The starting design was a 92-residue minibinder that lay against the regulatory protein RecX from Aquirufa, using mainly its first and third helices and the loop after its second.

Target sequence: MKSEVLQKLARYCAYQERCKWEIQVKMDSFLVLPEDQQAYLDWLEDNNYLNQERFARLFVRSKFNQKSWGRNKIKFELKRLQVSDALVQTALSELRELPYESTLESMLNEKFKHLKDLNDWAKKQKCYQYAMRKGFEPDLISLYIQQLN

Starting binder sequence: RILKYGKFTLDVDNSSLDEIFTFVRKNMVELQKFRREVKDNAKKADAPAKMKEYRRLKAEFIQYVEDNLGELLPEGFADVWRAADKGDDDDN

Folding the sequences together gives this model.
Amino acid sequence: MKSEVLQKLARYCAYQERCKWEIQVKMDSFLVLPEDQQAYLDWLEDNNYLNQERFARLFVRSKFNQKSWGRNKIKFELKRLQVSDALVQTALSELRELPYESTLESMLNEKFKHLKDLNDWAKKQKCYQYAMRKGFEPDLISLYIQQLN
Amino acid sequence: RILKYGKFTLDVDNSSLDEIFTFVRKNMVELQKFRREVKDNAKKADAPAKMKEYRRLKAEFIQYVEDNLGELLPEGFADVWRAADKGDDDDN
Repeated sequence: MKSEVLQKLARYCAYQERCKWEIQVKMDSFLVLPEDQQAYLDWLEDNNYLNQERFARLFVRSKFNQKSWGRNKIKFELKRLQVSDALVQTALSELRELPYESTLESMLNEKFKHLKDLNDWAKKQKCYQYAMRKGFEPDLISLYIQQLN
Repeated sequence: RILKYGKFTLDVDNSSLDEIFTFVRKNMVELQKFRREVKDNAKKADAPAKMKEYRRLKAEFIQYVEDNLGELLPEGFADVWRAADKGDDDDN
């Protein structure tokens, strides 16, 4: 392993939480050969620069707080980032400490309030599809849809 | 659906996410080789024009990936590649 590459990777990780995939792309930009990359990943992990669970937990909190993503959307995106199924389930537990249901309720009320020139049934269908696209669970959406006025 | 870009092909319908990532990464490596060659020849008169060509080619490839693979790749994937060049542009 080259010391200068290692220092650049460590700085890259210290600036912002990175997943394994992001670090692999960074190593590609240094033209690090694929067979040499695992040694860098192992070092970064051993020195706590890389931690897939820490990344996934932050991802869950950030995407919920910043984009109002529901559990299904967050899960889908973490899998596309090649986070293991076990770590995805562990990371999703972060939602237990966040205002998940009240965020969904607020989002649905806001969407319903801004829909015009539709009957209530049509407005509720639009709200349902919107929350589905955000990745919320169908049964939970249905519960709060019933309360819209 | 078969994608062709540069010297690489991808059968989207029969590829895993890992194979899709590899297709993208292989093309990015070719762009990084071009960038490296320009930087190694920075004293040549055409180096600024070649660096501008690199940036154009990179932008075109990122747009191609967003248009053809965006639904299969993580949201914000382009920011990962933009960040990959940061720290290497000490000469800029």

Binder helix 1 ran from target Arg80 and Trp21 across to target Asp28 and Leu31. The binder's backbone at positions 71 to 73 hydrogen-bonded to target Arg80, and helix 3 covered target Val25. All structures and changes in binding described here were computed, and none was checked by experiment. Each trial edited the parent sequence, meaning the best binder so far.

## Trial 1: positions 83 and 85

Alanine 83 to methionine with aspartate 85 to serine came out behind in the prediction. In helix 3, Ala83 had only grazed target Lys26, and Asp85 had no steady partner. The variant could not be placed reliably, and those sparse contacts did not explain the setback.

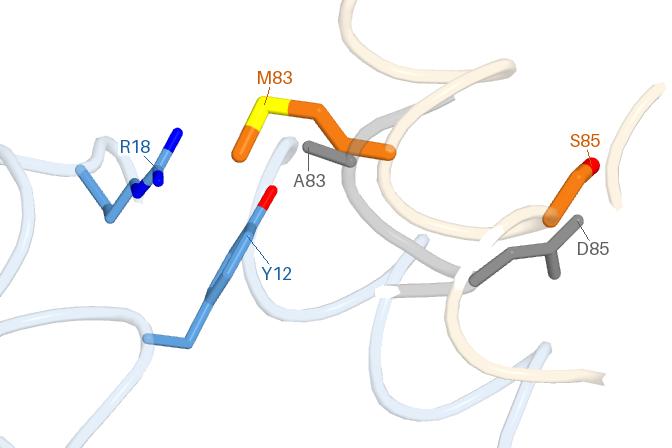
Alanine 83 to methionine and aspartate 85 to serine, with old side chains in gray, new ones in orange, and target Tyr12 and Arg18 in blue. The close-ups each come from a single predicted structure, whose polar contacts are dashed; a bond that most other predictions lack is treated as absent in the text.

## Trial 2: positions 17, 18 and 83

Leucine 17 to glutamate, aspartate 18 to alanine and alanine 83 to leucine had a negative predicted effect. In helix 1, Leu17 had rested against target Arg80 while Asp18 hydrogen-bonded to target Gln82. Alanine's side chain cannot make that bond, which may have contributed, though the new arrangement was uncertain.

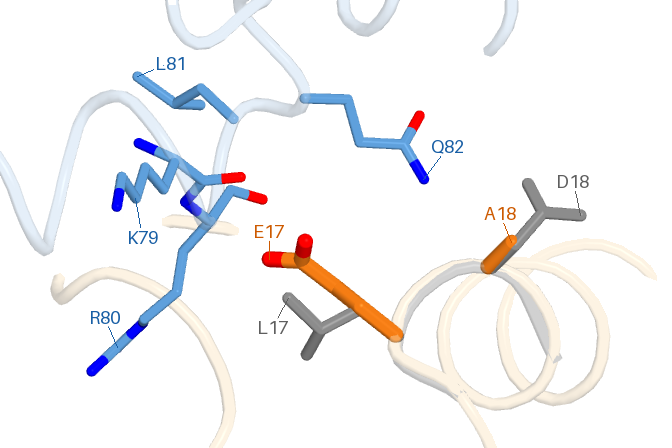
Leucine 17 to glutamate and aspartate 18 to alanine, overlaid on the parent pose with target Arg80 and Gln82.

## Trial 3: positions 25 and 32

With arginine 25 to glycine and glutamine 32 to glutamate, the modelled interface deteriorated. Arg25 had touched target Gln24, formed a salt bridge with target Asp28 and hydrogen-bonded to target Gln37. No dependable pose emerged, but glycine would remove those interactions and could loosen helix 1, while glutamate might repel target Asp28.

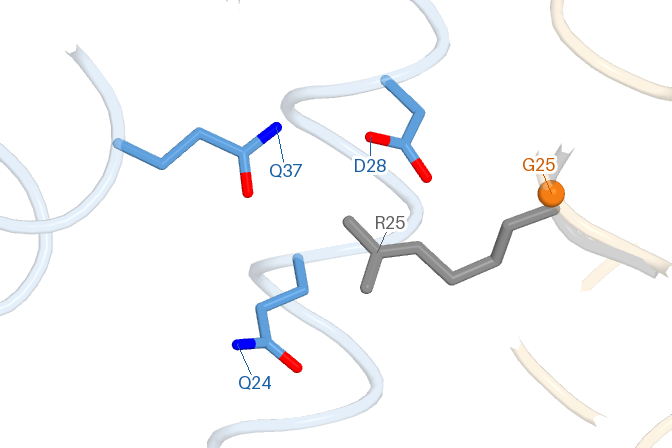
Arginine 25 to glycine, overlaid on the parent pose with target Gln24, Asp28 and Gln37.

## Trial 4: positions 21 and 36

Phenylalanine 21 to methionine with arginine 36 to lysine came out about level in the prediction, and neither was kept. Met21 retained the packing on target Trp21 but lost target Arg80 and Gln82, and binder Leu72 lost its backbone bond to target Arg80. Lys36 touched target Leu31 as arginine had. Similar chemistry at these helix 1 sites apparently sufficed.

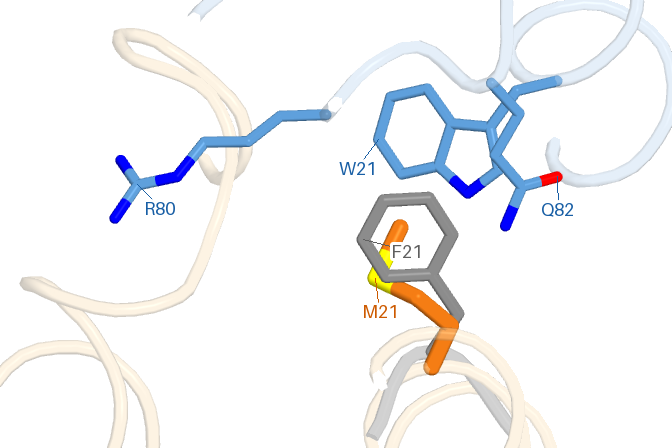
Phenylalanine 21 to methionine, with target Trp21, Arg80 and Gln82.

## Trial 5: positions 32, 73 and 74

Glutamine 32 to histidine, leucine 73 to lysine and proline 74 to arginine fell behind in the prediction. Gln32 had met target Ser29 and Leu31. In the loop, Leu73's backbone had bonded to target Arg80, and Pro74 had nestled against target Arg80 and Leu81. Placement became unclear, perhaps because the loop lost proline's rigidity and gained positive charges beside an arginine.

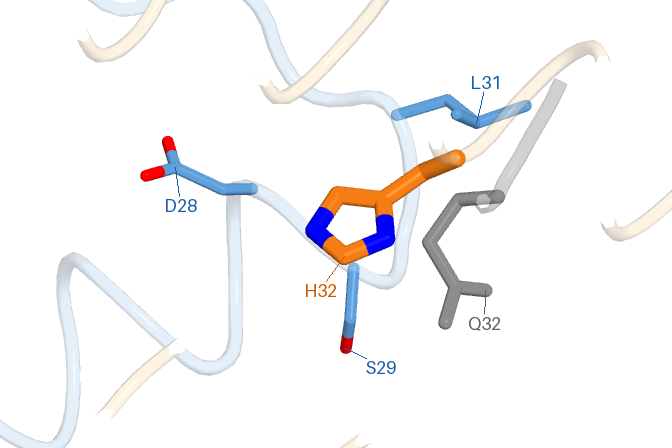
Glutamine 32 to histidine, with target Asp28, Ser29 and Leu31.

## Trial 6: positions 71 and 75

For glutamate 71 to methionine and glutamate 75 to histidine, the predicted effect was negative. The glutamates had made backbone hydrogen bonds to target Arg80 and Glu77 respectively, and Glu75 also lay against target Trp69. Backbone bonds can survive substitution, so losing negative charge near target Arg80 may have mattered, but there was no trustworthy pose to check.

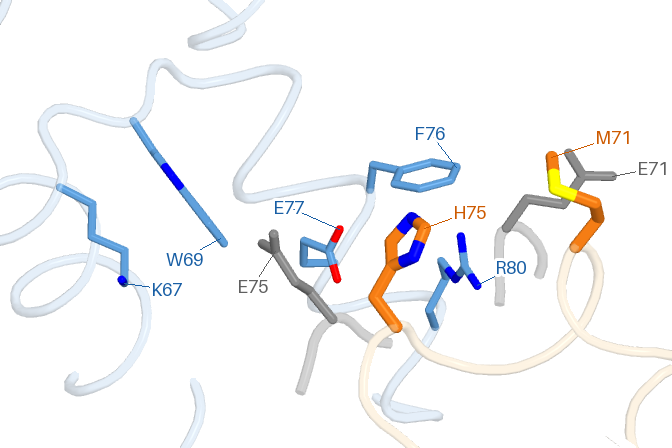
Glutamate 71 to methionine and glutamate 75 to histidine, with target Trp69, Glu77 and Arg80.

## Trial 7: positions 44 and 80

After lysine 44 to glutamate and valine 80 to histidine, the modelled interface deteriorated. Loop residue Lys44 had no lasting contact, whereas Val80 in helix 3 had fitted against target Trp21, Glu22 and Val25. The larger, more polar histidine probably suited that spot poorly, although its contacts remained unresolved.

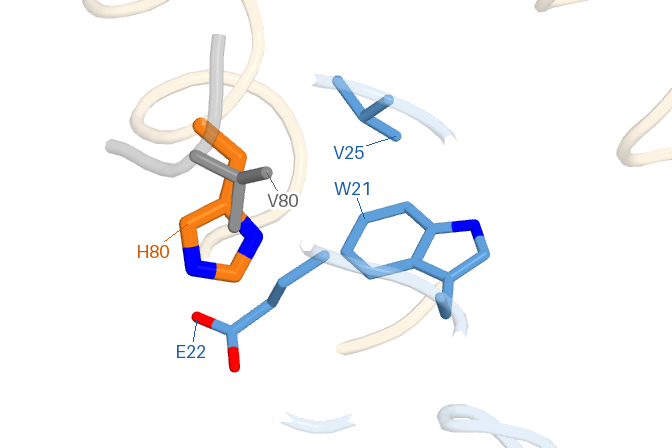
Valine 80 to histidine, with target Trp21, Glu22 and Val25.

## Trial 8: positions 83, 84 and 88

Alanine 83 to aspartate, alanine 84 to tyrosine and aspartate 88 to phenylalanine came out behind in the prediction. Ala84's backbone had hydrogen-bonded to target Lys26 and Ser29, and Asp88 had formed a salt bridge with target Lys8. The variant found no convincing position, possibly because tyrosine crowded the close approach of helix 3.

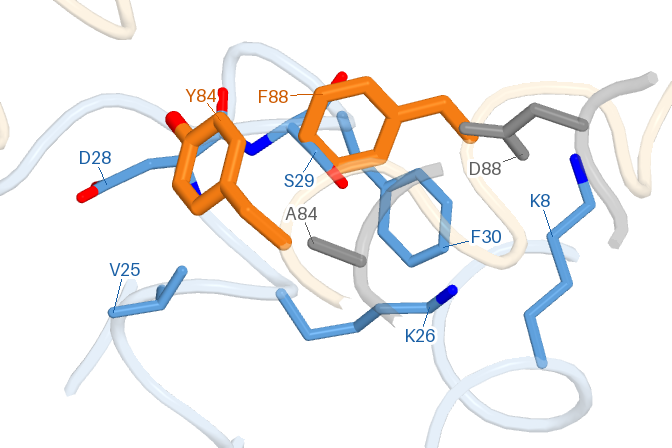
Alanine 84 to tyrosine and aspartate 88 to phenylalanine, overlaid on the parent pose with target Lys8, Lys26 and Ser29.

## Trial 9: positions 18, 25 and 80

Aspartate 18 to asparagine, arginine 25 to lysine and valine 80 to asparagine had a negative predicted effect. The new contacts were uncertain. Lysine kept the charge but may not have spanned target Asp28 and Gln37 as arginine had, and Asn80 put a polar amide where valine had met hydrophobic target residues.

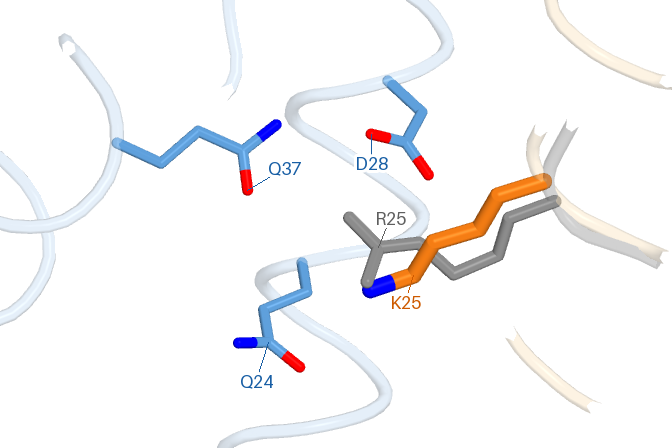
Arginine 25 to lysine, overlaid on the parent pose with target Gln24, Asp28 and Gln37.

## Trial 10: positions 25, 84 and 88

With arginine 25 to serine, alanine 84 to glutamate and aspartate 88 to methionine, the modelled interface deteriorated. The edits removed the charged partners of target Asp28 and Lys8 and enlarged the closely seated Ala84. Without a settled pose, these possible causes could not be separated.

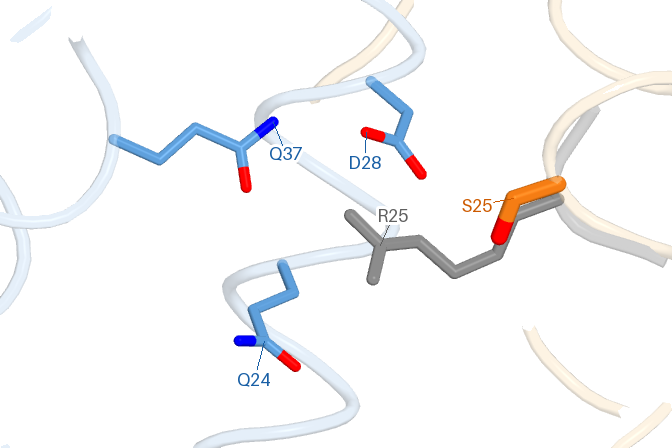
Arginine 25 to serine, overlaid on the parent pose with target Gln24, Asp28 and Gln37.

## Trial 11: positions 18, 80 and 81

Aspartate 18 to serine, valine 80 to leucine and tryptophan 81 to methionine fell behind in the prediction, leaving the starting design as the parent sequence. Val80 and Trp81 had both pressed on target Val25. Their replacements, which could not be located reliably, were still hydrophobic, so shape may have mattered, as may Asp18's bond to target Gln82.

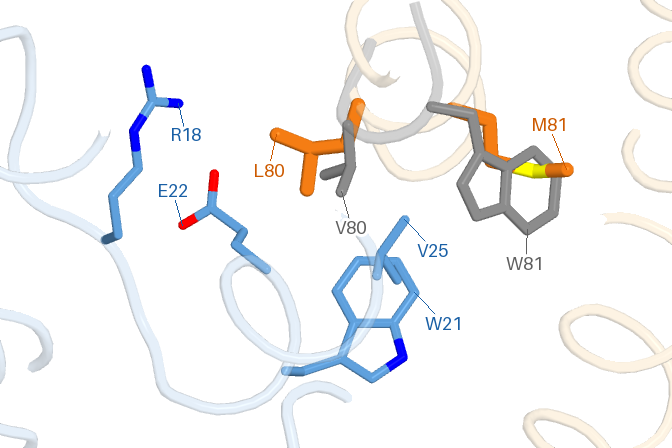
Valine 80 to leucine and tryptophan 81 to methionine, overlaid on the parent pose with target Trp21, Glu22 and Val25.

## Trial 12: positions 32 and 88

Glutamine 32 to phenylalanine with aspartate 88 to leucine came out far ahead in the prediction, and both entered the parent sequence. Phe32 lay against target Asp28 and Ser29, where glutamine had met target Ser29 and Leu31. Leu88 traded the salt bridge to target Lys8 for packing on target Ser29 and Phe30, and binder Phe77 gained contact with target Trp21. Broader nonpolar coverage around target Ser29 plausibly helped, though neither edit was tested alone.

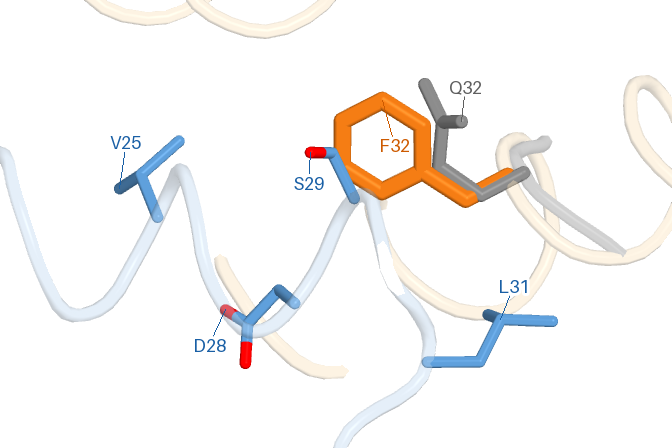
Glutamine 32 to phenylalanine, with target Asp28, Ser29 and Leu31.

## Trial 13: positions 83, 87 and 91

With alanine 83 to lysine, glycine 87 to isoleucine and aspartate 91 to serine, the modelled interface improved, and all were carried forward. In the binder's tail, Gly87 had only brushed target Lys26, whereas Ile87 packed against target Tyr12 and Lys26. Lys83 stayed marginal, Ser91 gave up contact with target Lys8, and Leu88 lost target Ser29. The added packing may have outweighed those losses.

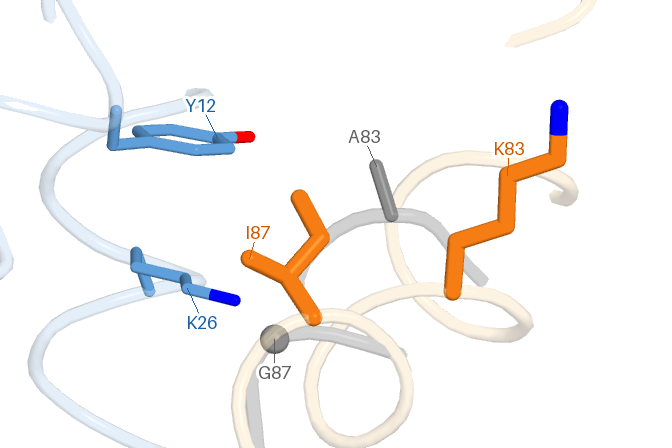
Glycine 87 to isoleucine and alanine 83 to lysine, with target Tyr12 and Lys26.

## Trial 14: positions 56 and 77

Arginine 56 to glutamine with phenylalanine 77 to tyrosine had a strongly negative predicted effect. Arg56 in helix 2 had no regular target partner, but Phe77 in helix 3 had sat among target Trp21, Glu22 and Leu81. An added hydroxyl could be costly to bury there. The variant had no credible placement, and an effect of Gln56 on the fold remained possible.

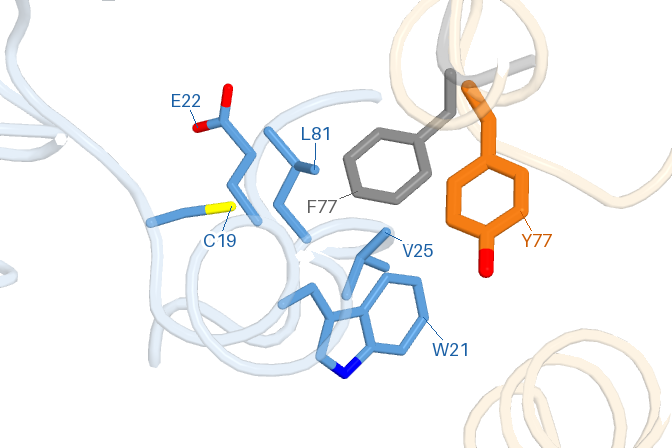
Phenylalanine 77 to tyrosine, overlaid on the parent pose with target Trp21, Glu22 and Leu81.

## Trial 15: positions 32, 87 and 88

Phenylalanine 32 to tyrosine, isoleucine 87 to glycine and leucine 88 to asparagine came out ahead in the prediction, giving a new parent sequence. Tyr32 kept the ring's contacts and added target Leu31. Asn88 still touched target Phe30, but also hydrogen-bonded to target Lys26 and Ser29 and, through its backbone, to target Lys8. Binder Phe77 gained target Val25. Gly87 surrendered isoleucine's packing, but its flexibility may have let the polar network form.

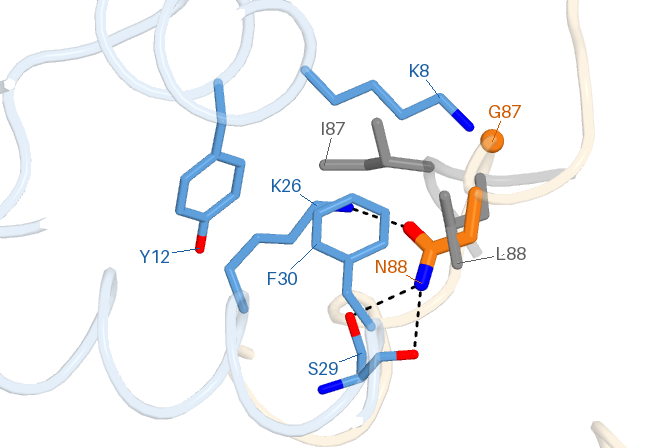
Leucine 88 to asparagine and isoleucine 87 to glycine, with target Lys8, Lys26, Ser29 and Phe30.

## Trial 16: positions 21 and 71

After phenylalanine 21 to valine and glutamate 71 to aspartate, the modelled interface deteriorated. Phe21 had covered target Trp21 and Val25, while Val21 scarcely reached target Trp21 and Gln82. Packing on that tryptophan shifted from binder Leu17 and Pro74 to binder Val80 and Trp81, and Phe77 lost target Glu22. Asp71 kept the backbone bond to target Arg80, making the short valine the likelier cause.

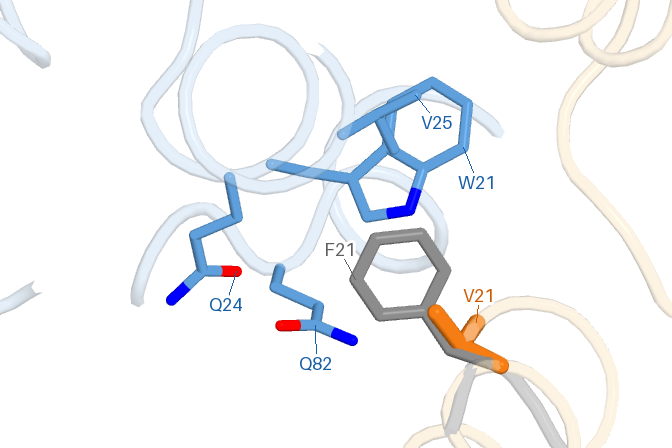
Phenylalanine 21 to valine, with target Trp21, Val25 and Gln82.

## What the predictions favored

The best design came from trial 15 and stood far ahead of the start in the prediction. Its net edits were glutamine 32 to tyrosine, alanine 83 to lysine, aspartate 88 to asparagine and aspartate 91 to serine.

Final binder sequence: RILKYGKFTLDVDNSSLDEIFTFVRKNMVELYKFRREVKDNAKKADAPAKMKEYRRLKAEFIQYVEDNLGELLPEGFADVWRKADKGNDDSN

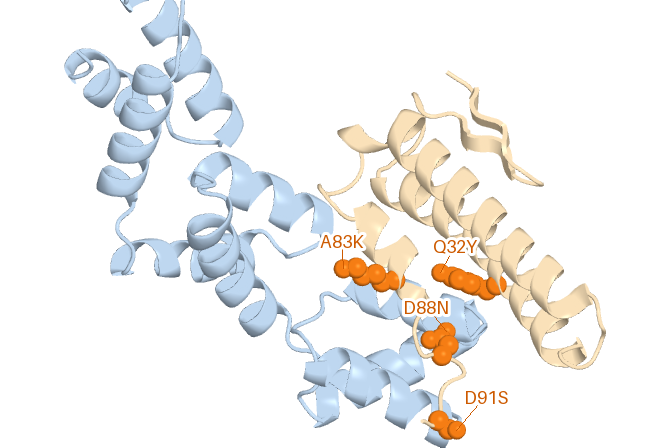
The whole final complex, with the target pale blue, the binder pale orange and side chains that differ from the start as orange spheres.

Because edits always came in groups, the preferences at single positions are inferences. The predictions favored a hydrophobic cluster around target Trp21 and Val25, built from binder Leu17, Pro74, Phe77, Val80, Trp81 and a large nonpolar residue at 21. Around it, they favored binder Arg25 facing target Asp28 and Gln37, and an undisturbed backbone at 71 to 73 holding target Arg80. Near target Ser29, they favored phenylalanine or tyrosine at binder position 32, a small alanine at 84, and leucine or asparagine at 88, with asparagine adding hydrogen bonds in the best design.

The binder changes to avoid, by the same predictions, were replacing Arg25, shrinking position 21 to valine, adding polarity at 77 or 80, enlarging 80 or 84, and putting positive charges in the loop beside target Arg80.